Biochemist: The target is the co-chaperone protein HscB homolog from Gammaproteobacteria.

Target sequence: MDFNKNYFEIFGLPVDYAVDQELLGDRFLDLQKQVHPDRFAAGTDQEKRLAVQWATLVNTANETLRTSLPRAIYILGLRGVELEHNPTLPAAFLMDQIELREQLESIEEGEGNLEELDSFRQKMRQAINELQAKFQEALDEDTDKAERLVYELQFLSKLMVSANRLEEKLLDY

Starting binder: SLAEEIRKLAGKNPESVQAYAQLLASLDPDERAELKDRLRSAKKSGDRKEAVKEVAREFAKKRDIDVELTPEVYSAIDALVE

Structural biologist: The structures and outcomes we discuss are a model's predictions, plausible but not verified by measurement.

Biochemist: What does the first round, R32A+R63F, do to the binder?

Structural biologist: It is expected to be a much weaker binder. The starting binder's Arg32 forms salt bridges with the target's Glu102 and Glu105, while binder Arg63 has no consistent partner. After the replacements, the binder cannot be placed reliably. Alanine may be too short to reach the target, though Phe63 could share the blame.

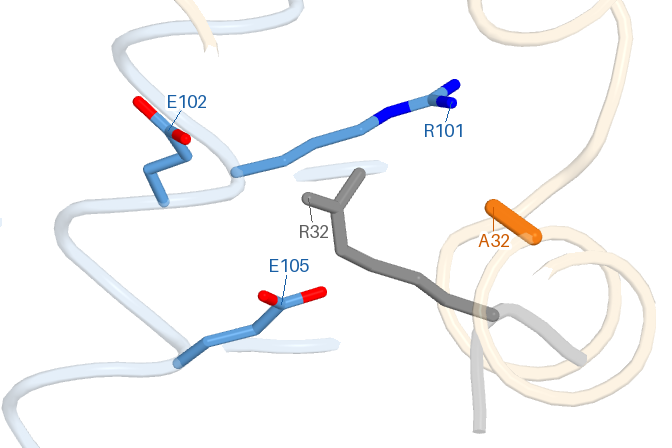
R32A near target Arg101, Glu102 and Glu105, with the old side chain gray, the new one orange and target residues blue. Dashes in these pictures mark polar contacts in a single prediction; only those that persist from model to model count as bonds in the text.

Biochemist: What about L2I+A3S, again on the starting design?

Structural biologist: Much weaker binding is expected. Binder Ile2 keeps leucine's backbone hydrogen bond to target Glu102. Binder Ser3 also bonds to Glu102, giving up alanine's contact with target Glu99. These small changes don't explain so large a drop.

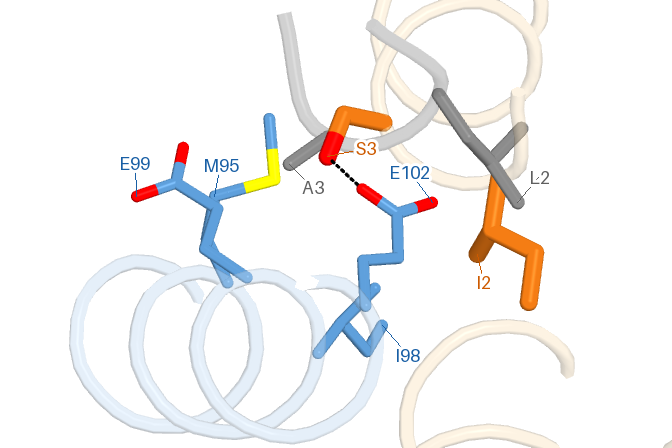
L2I+A3S beside target Met95, Ile98, Glu99 and Glu102.

Biochemist: And R7W+R63D?

Structural biologist: That too is expected to be a far weaker binder. Binder Arg7 lies against target Met95 and pairs with Asp96 and Glu99, whereas the variant has no dependable placement. Tryptophan cannot form those salt bridges, which may matter, although Asp63 arrives with it.

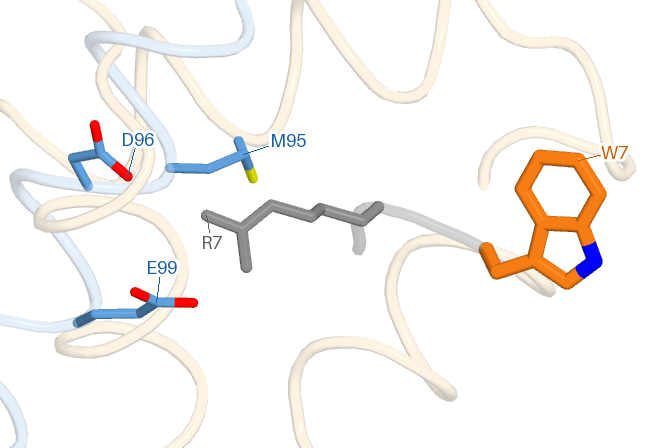
R7W, laid onto the earlier design's pose, near target Met95, Asp96 and Glu99.

Biochemist: How does L2R+A25K fare?

Structural biologist: The prediction is a much weaker binder. Its Arg2 loses the backbone bond to target Glu102. Its Lys25 keeps alanine's contact with target Phe155 but loses the backbone bond to Arg101 and meets Lys158, a possibly unfavorable pairing of like charges. The binder shifts, and its Arg7 loses the salt bridge to target Asp96.

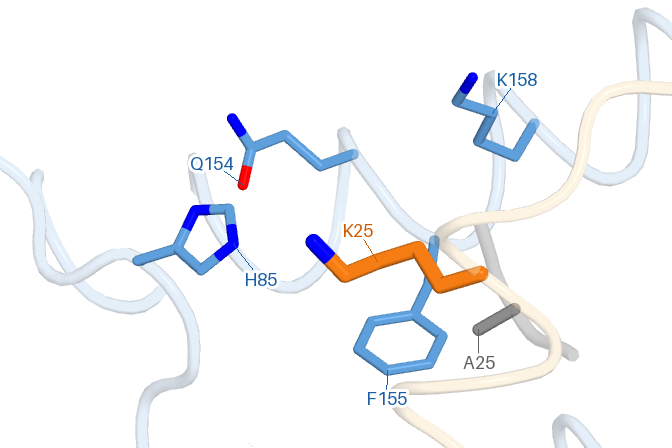
A25K near target Phe155 and Lys158, with the old binder laid onto the new pose.

Biochemist: What happens with P29D+R32Y?

Structural biologist: This is expected to be a stronger binder, and it becomes the best design so far. In the binder's third helix, Pro29 simply rests against target Ser162, whereas Asp29 adds a hydrogen bond to it and a salt bridge to Arg165. Binder Tyr32 trades arginine's salt bridges for packing against target Arg101, whose flat charged group can suit an aromatic ring. Either replacement could supply the gain.

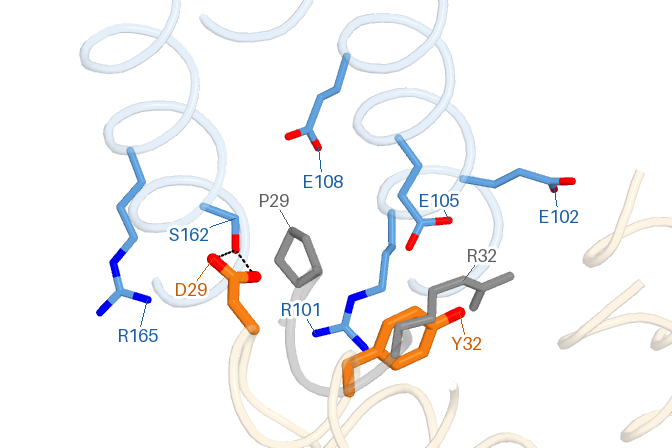
P29D+R32Y with target Arg101, Glu102, Glu105, Ser162 and Arg165.

Biochemist: With those carried forward, what does D29N+Y32Q do?

Structural biologist: It is expected to be a far weaker binder, with no trustworthy bound arrangement. Asparagine lacks the charge that pairs with target Arg165, and glutamine lacks the ring that lies against Arg101. Both losses may contribute.

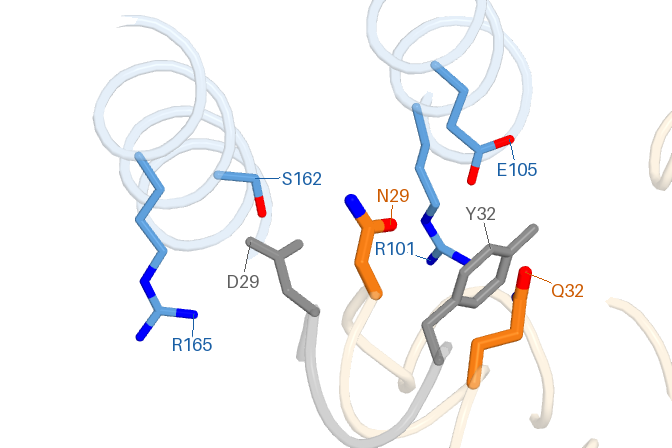
D29N+Y32Q near target Arg101, Glu105, Ser162 and Arg165.

Biochemist: What comes of A3L+Q18K?

Structural biologist: It is expected to be a weaker binder than the best design so far. Binder Leu3 still touches target Glu99 but loses alanine's backbone bond to Glu102. Binder Gln18 hydrogen-bonds to the target's Leu89 backbone and contacts Ala91, while Lys18 only grazes them. A neutral amide may fit there better.

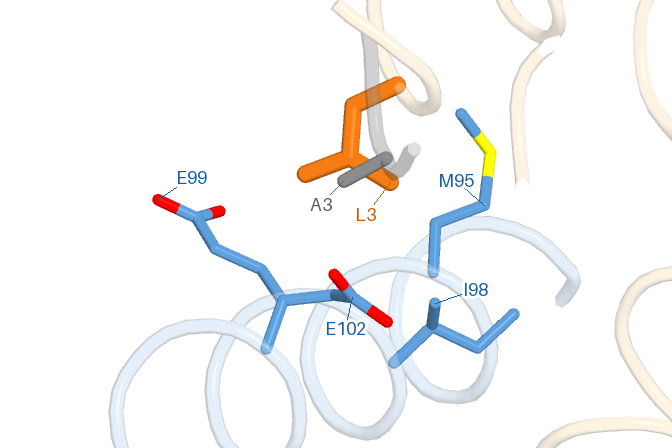
A3L beside target Met95, Ile98, Glu99 and Glu102.

Biochemist: And the round with L24A+Y32T?

Structural biologist: A much weaker binder is expected. Both binder positions engage target Arg101, Leu24 by a backbone bond and Tyr32 by packing. With the smaller residues, the model finds no convincing placement, perhaps because threonine cannot cover the surface that a ring does.

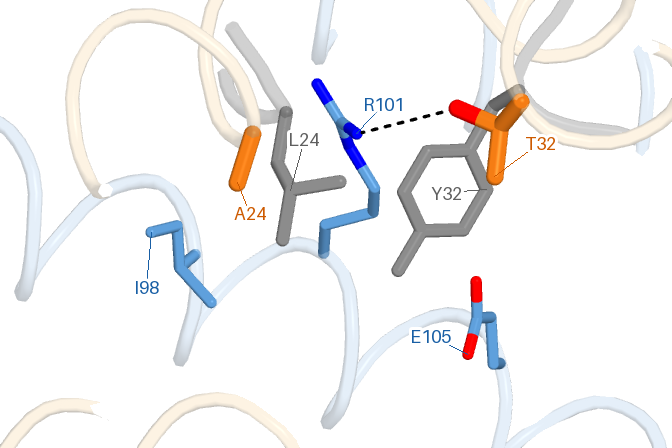
L24A+Y32T near target Ile98, Arg101 and Glu105.

Biochemist: How about Q22R+Y32H?

Structural biologist: Predicted binding is far weaker. Binder Gln22 bonds to the target's Pro87 backbone and touches Leu94, and Arg22 exchanges both for contact with Asn86. Binder His32 stays against target Arg101, but binder Leu24 loses its backbone bond there. The cost could arise at either site.

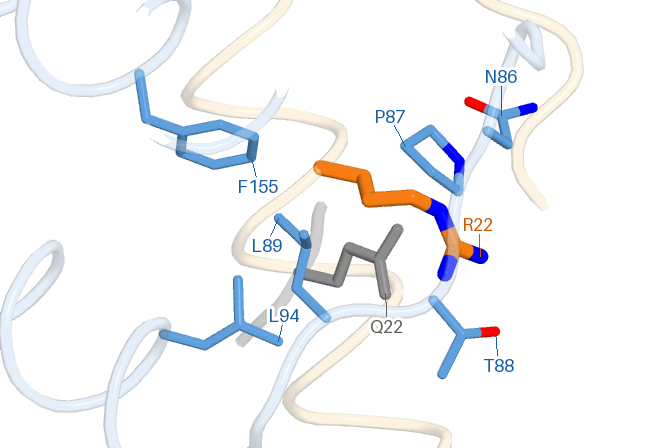
Q22R among target Asn86, Pro87, Leu89, Leu94 and Phe155.

Biochemist: Where does A25E+R63K lead?

Structural biologist: To a design expected to be a much weaker binder. Its Glu25 stays against target Phe155 and adds a backbone bond to Lys158, while its Lys63, like arginine, only skims the target. Elsewhere, binder Leu2 loses its bond to target Glu102, and binder Ala3 its contact with Glu99. The larger residue at 25 may disturb the fit.

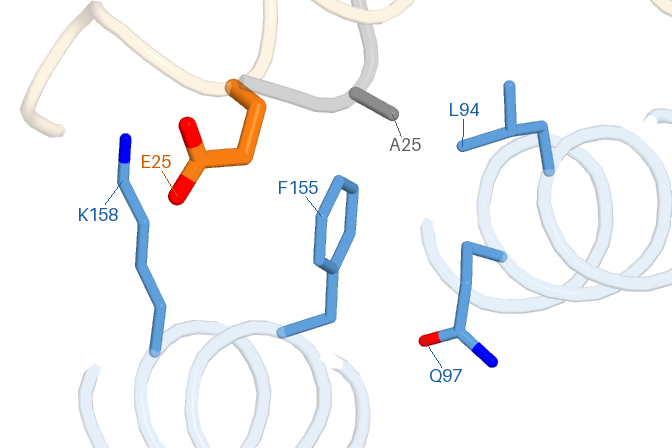
A25E beside target Leu94, Gln97, Phe155 and Lys158.

Biochemist: What does I6L+Q22Y give?

Structural biologist: It is expected to be a stronger binder and takes over as the best design so far. In the binder's first helix, Leu6 touches target Met95 and Ile98 as isoleucine does. In the second, Tyr22 gives up glutamine's bond to target Pro87, hydrogen-bonds to Asn86, and nestles among Asn86, Pro87, Leu89, Leu94 and Phe155. A ring with a polar tip plausibly suits this hydrophobic patch and its polar rim, though the round doesn't separate the two replacements.

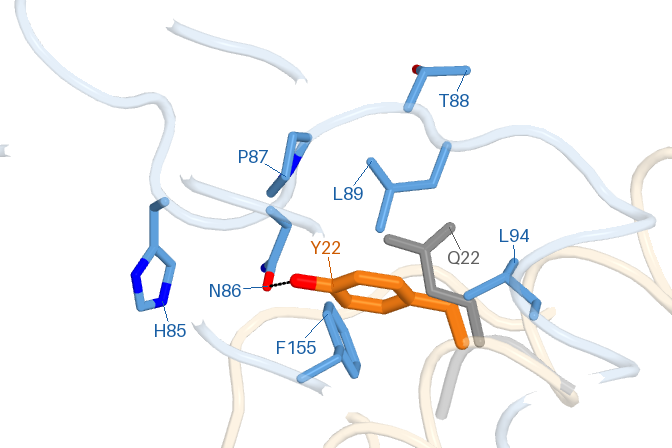
Q22Y among target Asn86, Pro87, Leu89, Leu94 and Phe155.

Biochemist: Building on that design, what about Y22G+L24A?

Structural biologist: The result is expected to be a far weaker binder. Its Gly22 retains only a faint contact with target Leu94, whereas its Ala24 preserves leucine's contacts with target Ile98 and Arg101. That suggests the missing ring matters, and glycine may also loosen the helix.

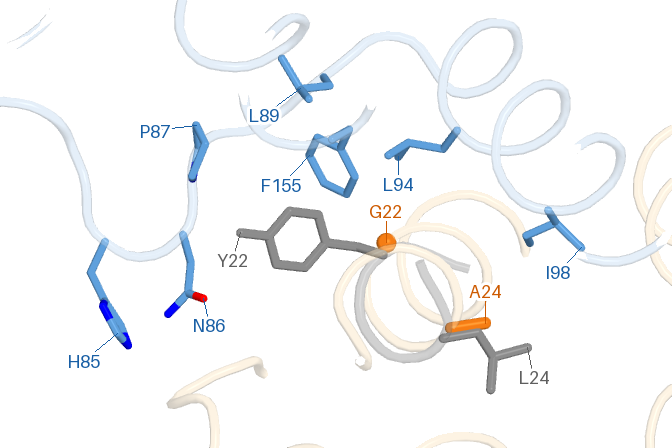
Y22G+L24A near target Asn86, Leu89, Leu94, Ile98 and Phe155.

Biochemist: And Y22R+I65V?

Structural biologist: Again, a much weaker binder is expected. Binder Arg22 reaches target Asn86, Leu94 and the Pro87 backbone, but misses Leu89, Phe155 and the hydrogen bond to Asn86. Binder loop position 65 hardly meets the target either way, so lost aromatic packing is a likely cause.

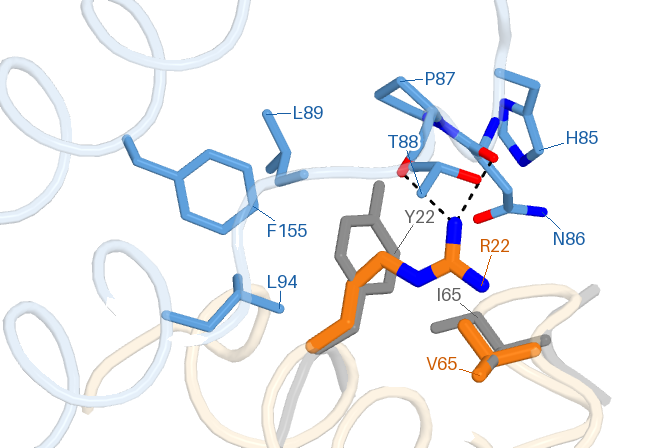
Y22R+I65V near target Asn86, Pro87, Leu89, Leu94 and Phe155.

Biochemist: How does L24F+D64W turn out?

Structural biologist: It is expected to be a weaker binder. Its Phe24 keeps the contacts with target Ile98 and Arg101, and its Trp64 keeps the backbone bond to Asn86. However, binder Leu6 leaves target Ile98 and binder Tyr22 leaves Leu89, so the added bulk may unsettle neighboring packing.

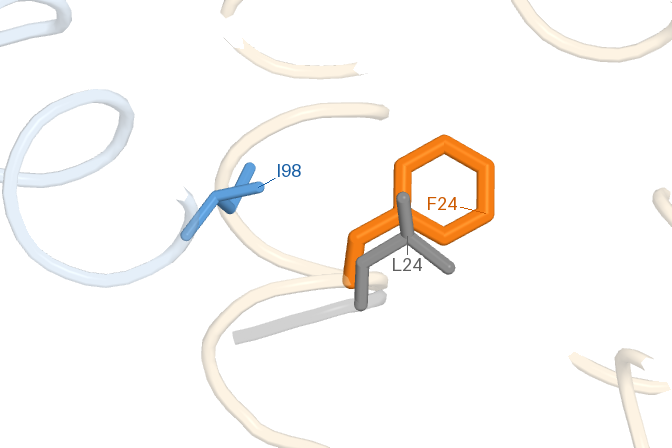
L24F beside target Ile98.

Biochemist: What is the effect of R7Y+K36R?

Structural biologist: Weaker binding is predicted. Binder Tyr7 still lies against target Met95 but cannot form salt bridges with Asp96 and Glu99. Binder Arg36 pairs with target Glu105 just as lysine does, making the lost charge at 7 the likelier explanation.

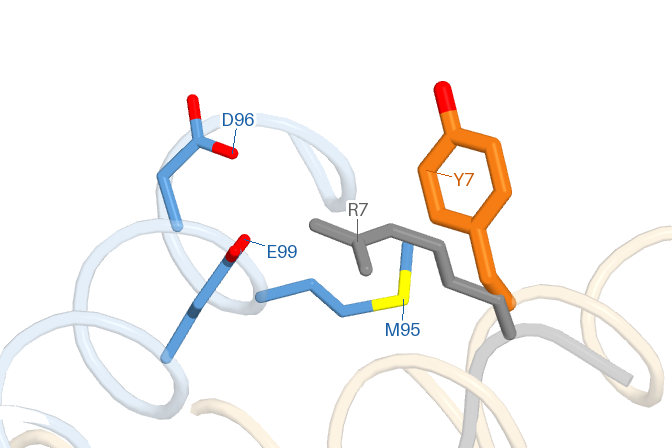
R7Y beside target Met95, Asp96 and Glu99.

Biochemist: What about L27F+R63M?

Structural biologist: This variant is expected to be a far weaker binder. Its loop residue 27 keeps a backbone bond to target Arg101. In the best design so far, binder Arg63 has backbone hydrogen bonds with target His85 and Asn86, which Met63 merely brushes. Binder Tyr22 also loses its bond to Asn86, suggesting a looser modelled hold on that target loop.

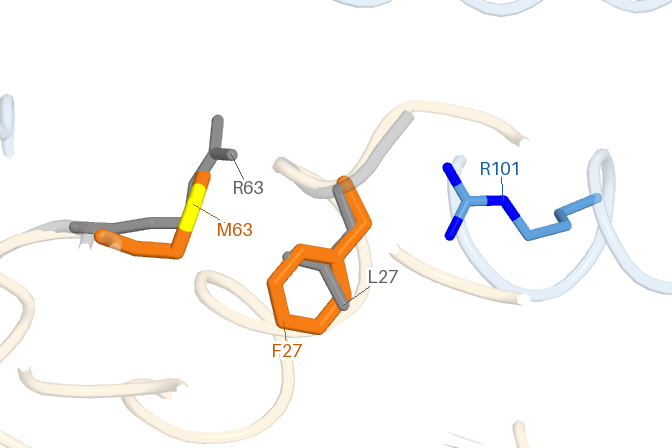
L27F+R63M, with target Arg101 drawn.

Biochemist: And R7L+Y32F?

Structural biologist: A weaker binder is expected. Its Leu7 loses arginine's salt bridges and scarcely reaches target Met95. Its Phe32 stays against target Arg101 and also touches Glu105, so suspicion again falls on position 7.

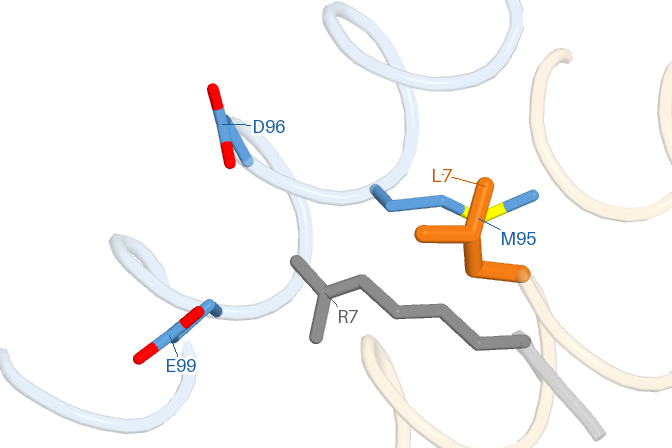
R7L beside target Met95, Asp96 and Glu99.

Biochemist: How does A10M+A25W do?

Structural biologist: It is expected to be a weaker binder. Its Met10 reaches target Ala91 and Met95, where alanine makes little contact, and its Trp25 spreads beyond target Phe155 to Leu89, Phe93, Leu94 and Gln97. But the backbone bond from 25 to target Lys158 goes, binder Tyr22 loses Phe155, and binder Arg63 loses its bond to His85. Tryptophan may compete with tyrosine for one patch.

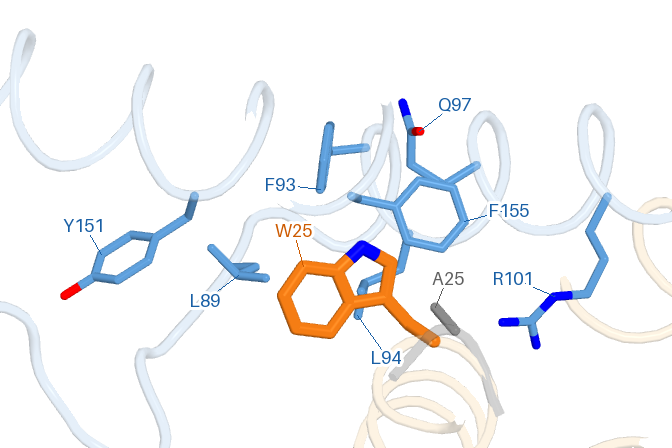
A25W among target Leu89, Phe93, Leu94, Gln97 and Phe155.

Biochemist: Which design is best overall?

Structural biologist: The one carrying I6L+Q22Y+P29D+R32Y. It is expected to be a much stronger binder than the start, and its interface is modelled with confidence.

Final binder: SLAEELRKLAGKNPESVQAYAYLLASLDDDEYAELKDRLRSAKKSGDRKEAVKEVAREFAKKRDIDVELTPEVYSAIDALVE

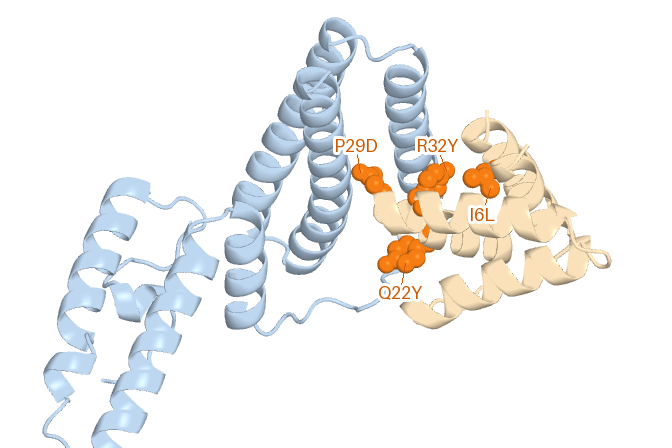
The final complex, with the target pale blue, the binder pale orange and side chains that differ from the start as orange spheres.

Biochemist: So what does this target want from a binder?

Structural biologist: The predictions favor tyrosine at binder position 22, covering target Leu89, Leu94 and Phe155 while bonding to Asn86. They favor binder Asp29 together with Tyr32, facing target Ser162 and Arg101, although the salt bridge to Arg165 is not seen in the final model. On the binder, they also favor an aliphatic residue at 6 against target Met95 and Ile98, Arg7 for target Asp96 and Glu99, a positive charge at 36 for target Glu105, and Gln18 and Arg63 along the target loop from His85 to Leu89.

They disfavor uncharged replacements at 7, glycine or arginine at 22, large side chains at 25, and alanine, threonine, glutamine or histidine at 32. Because the replacements come in pairs, each single-position preference is an inference. Extra bulk that crowds neighboring binder residues appears to fare poorly in these predictions.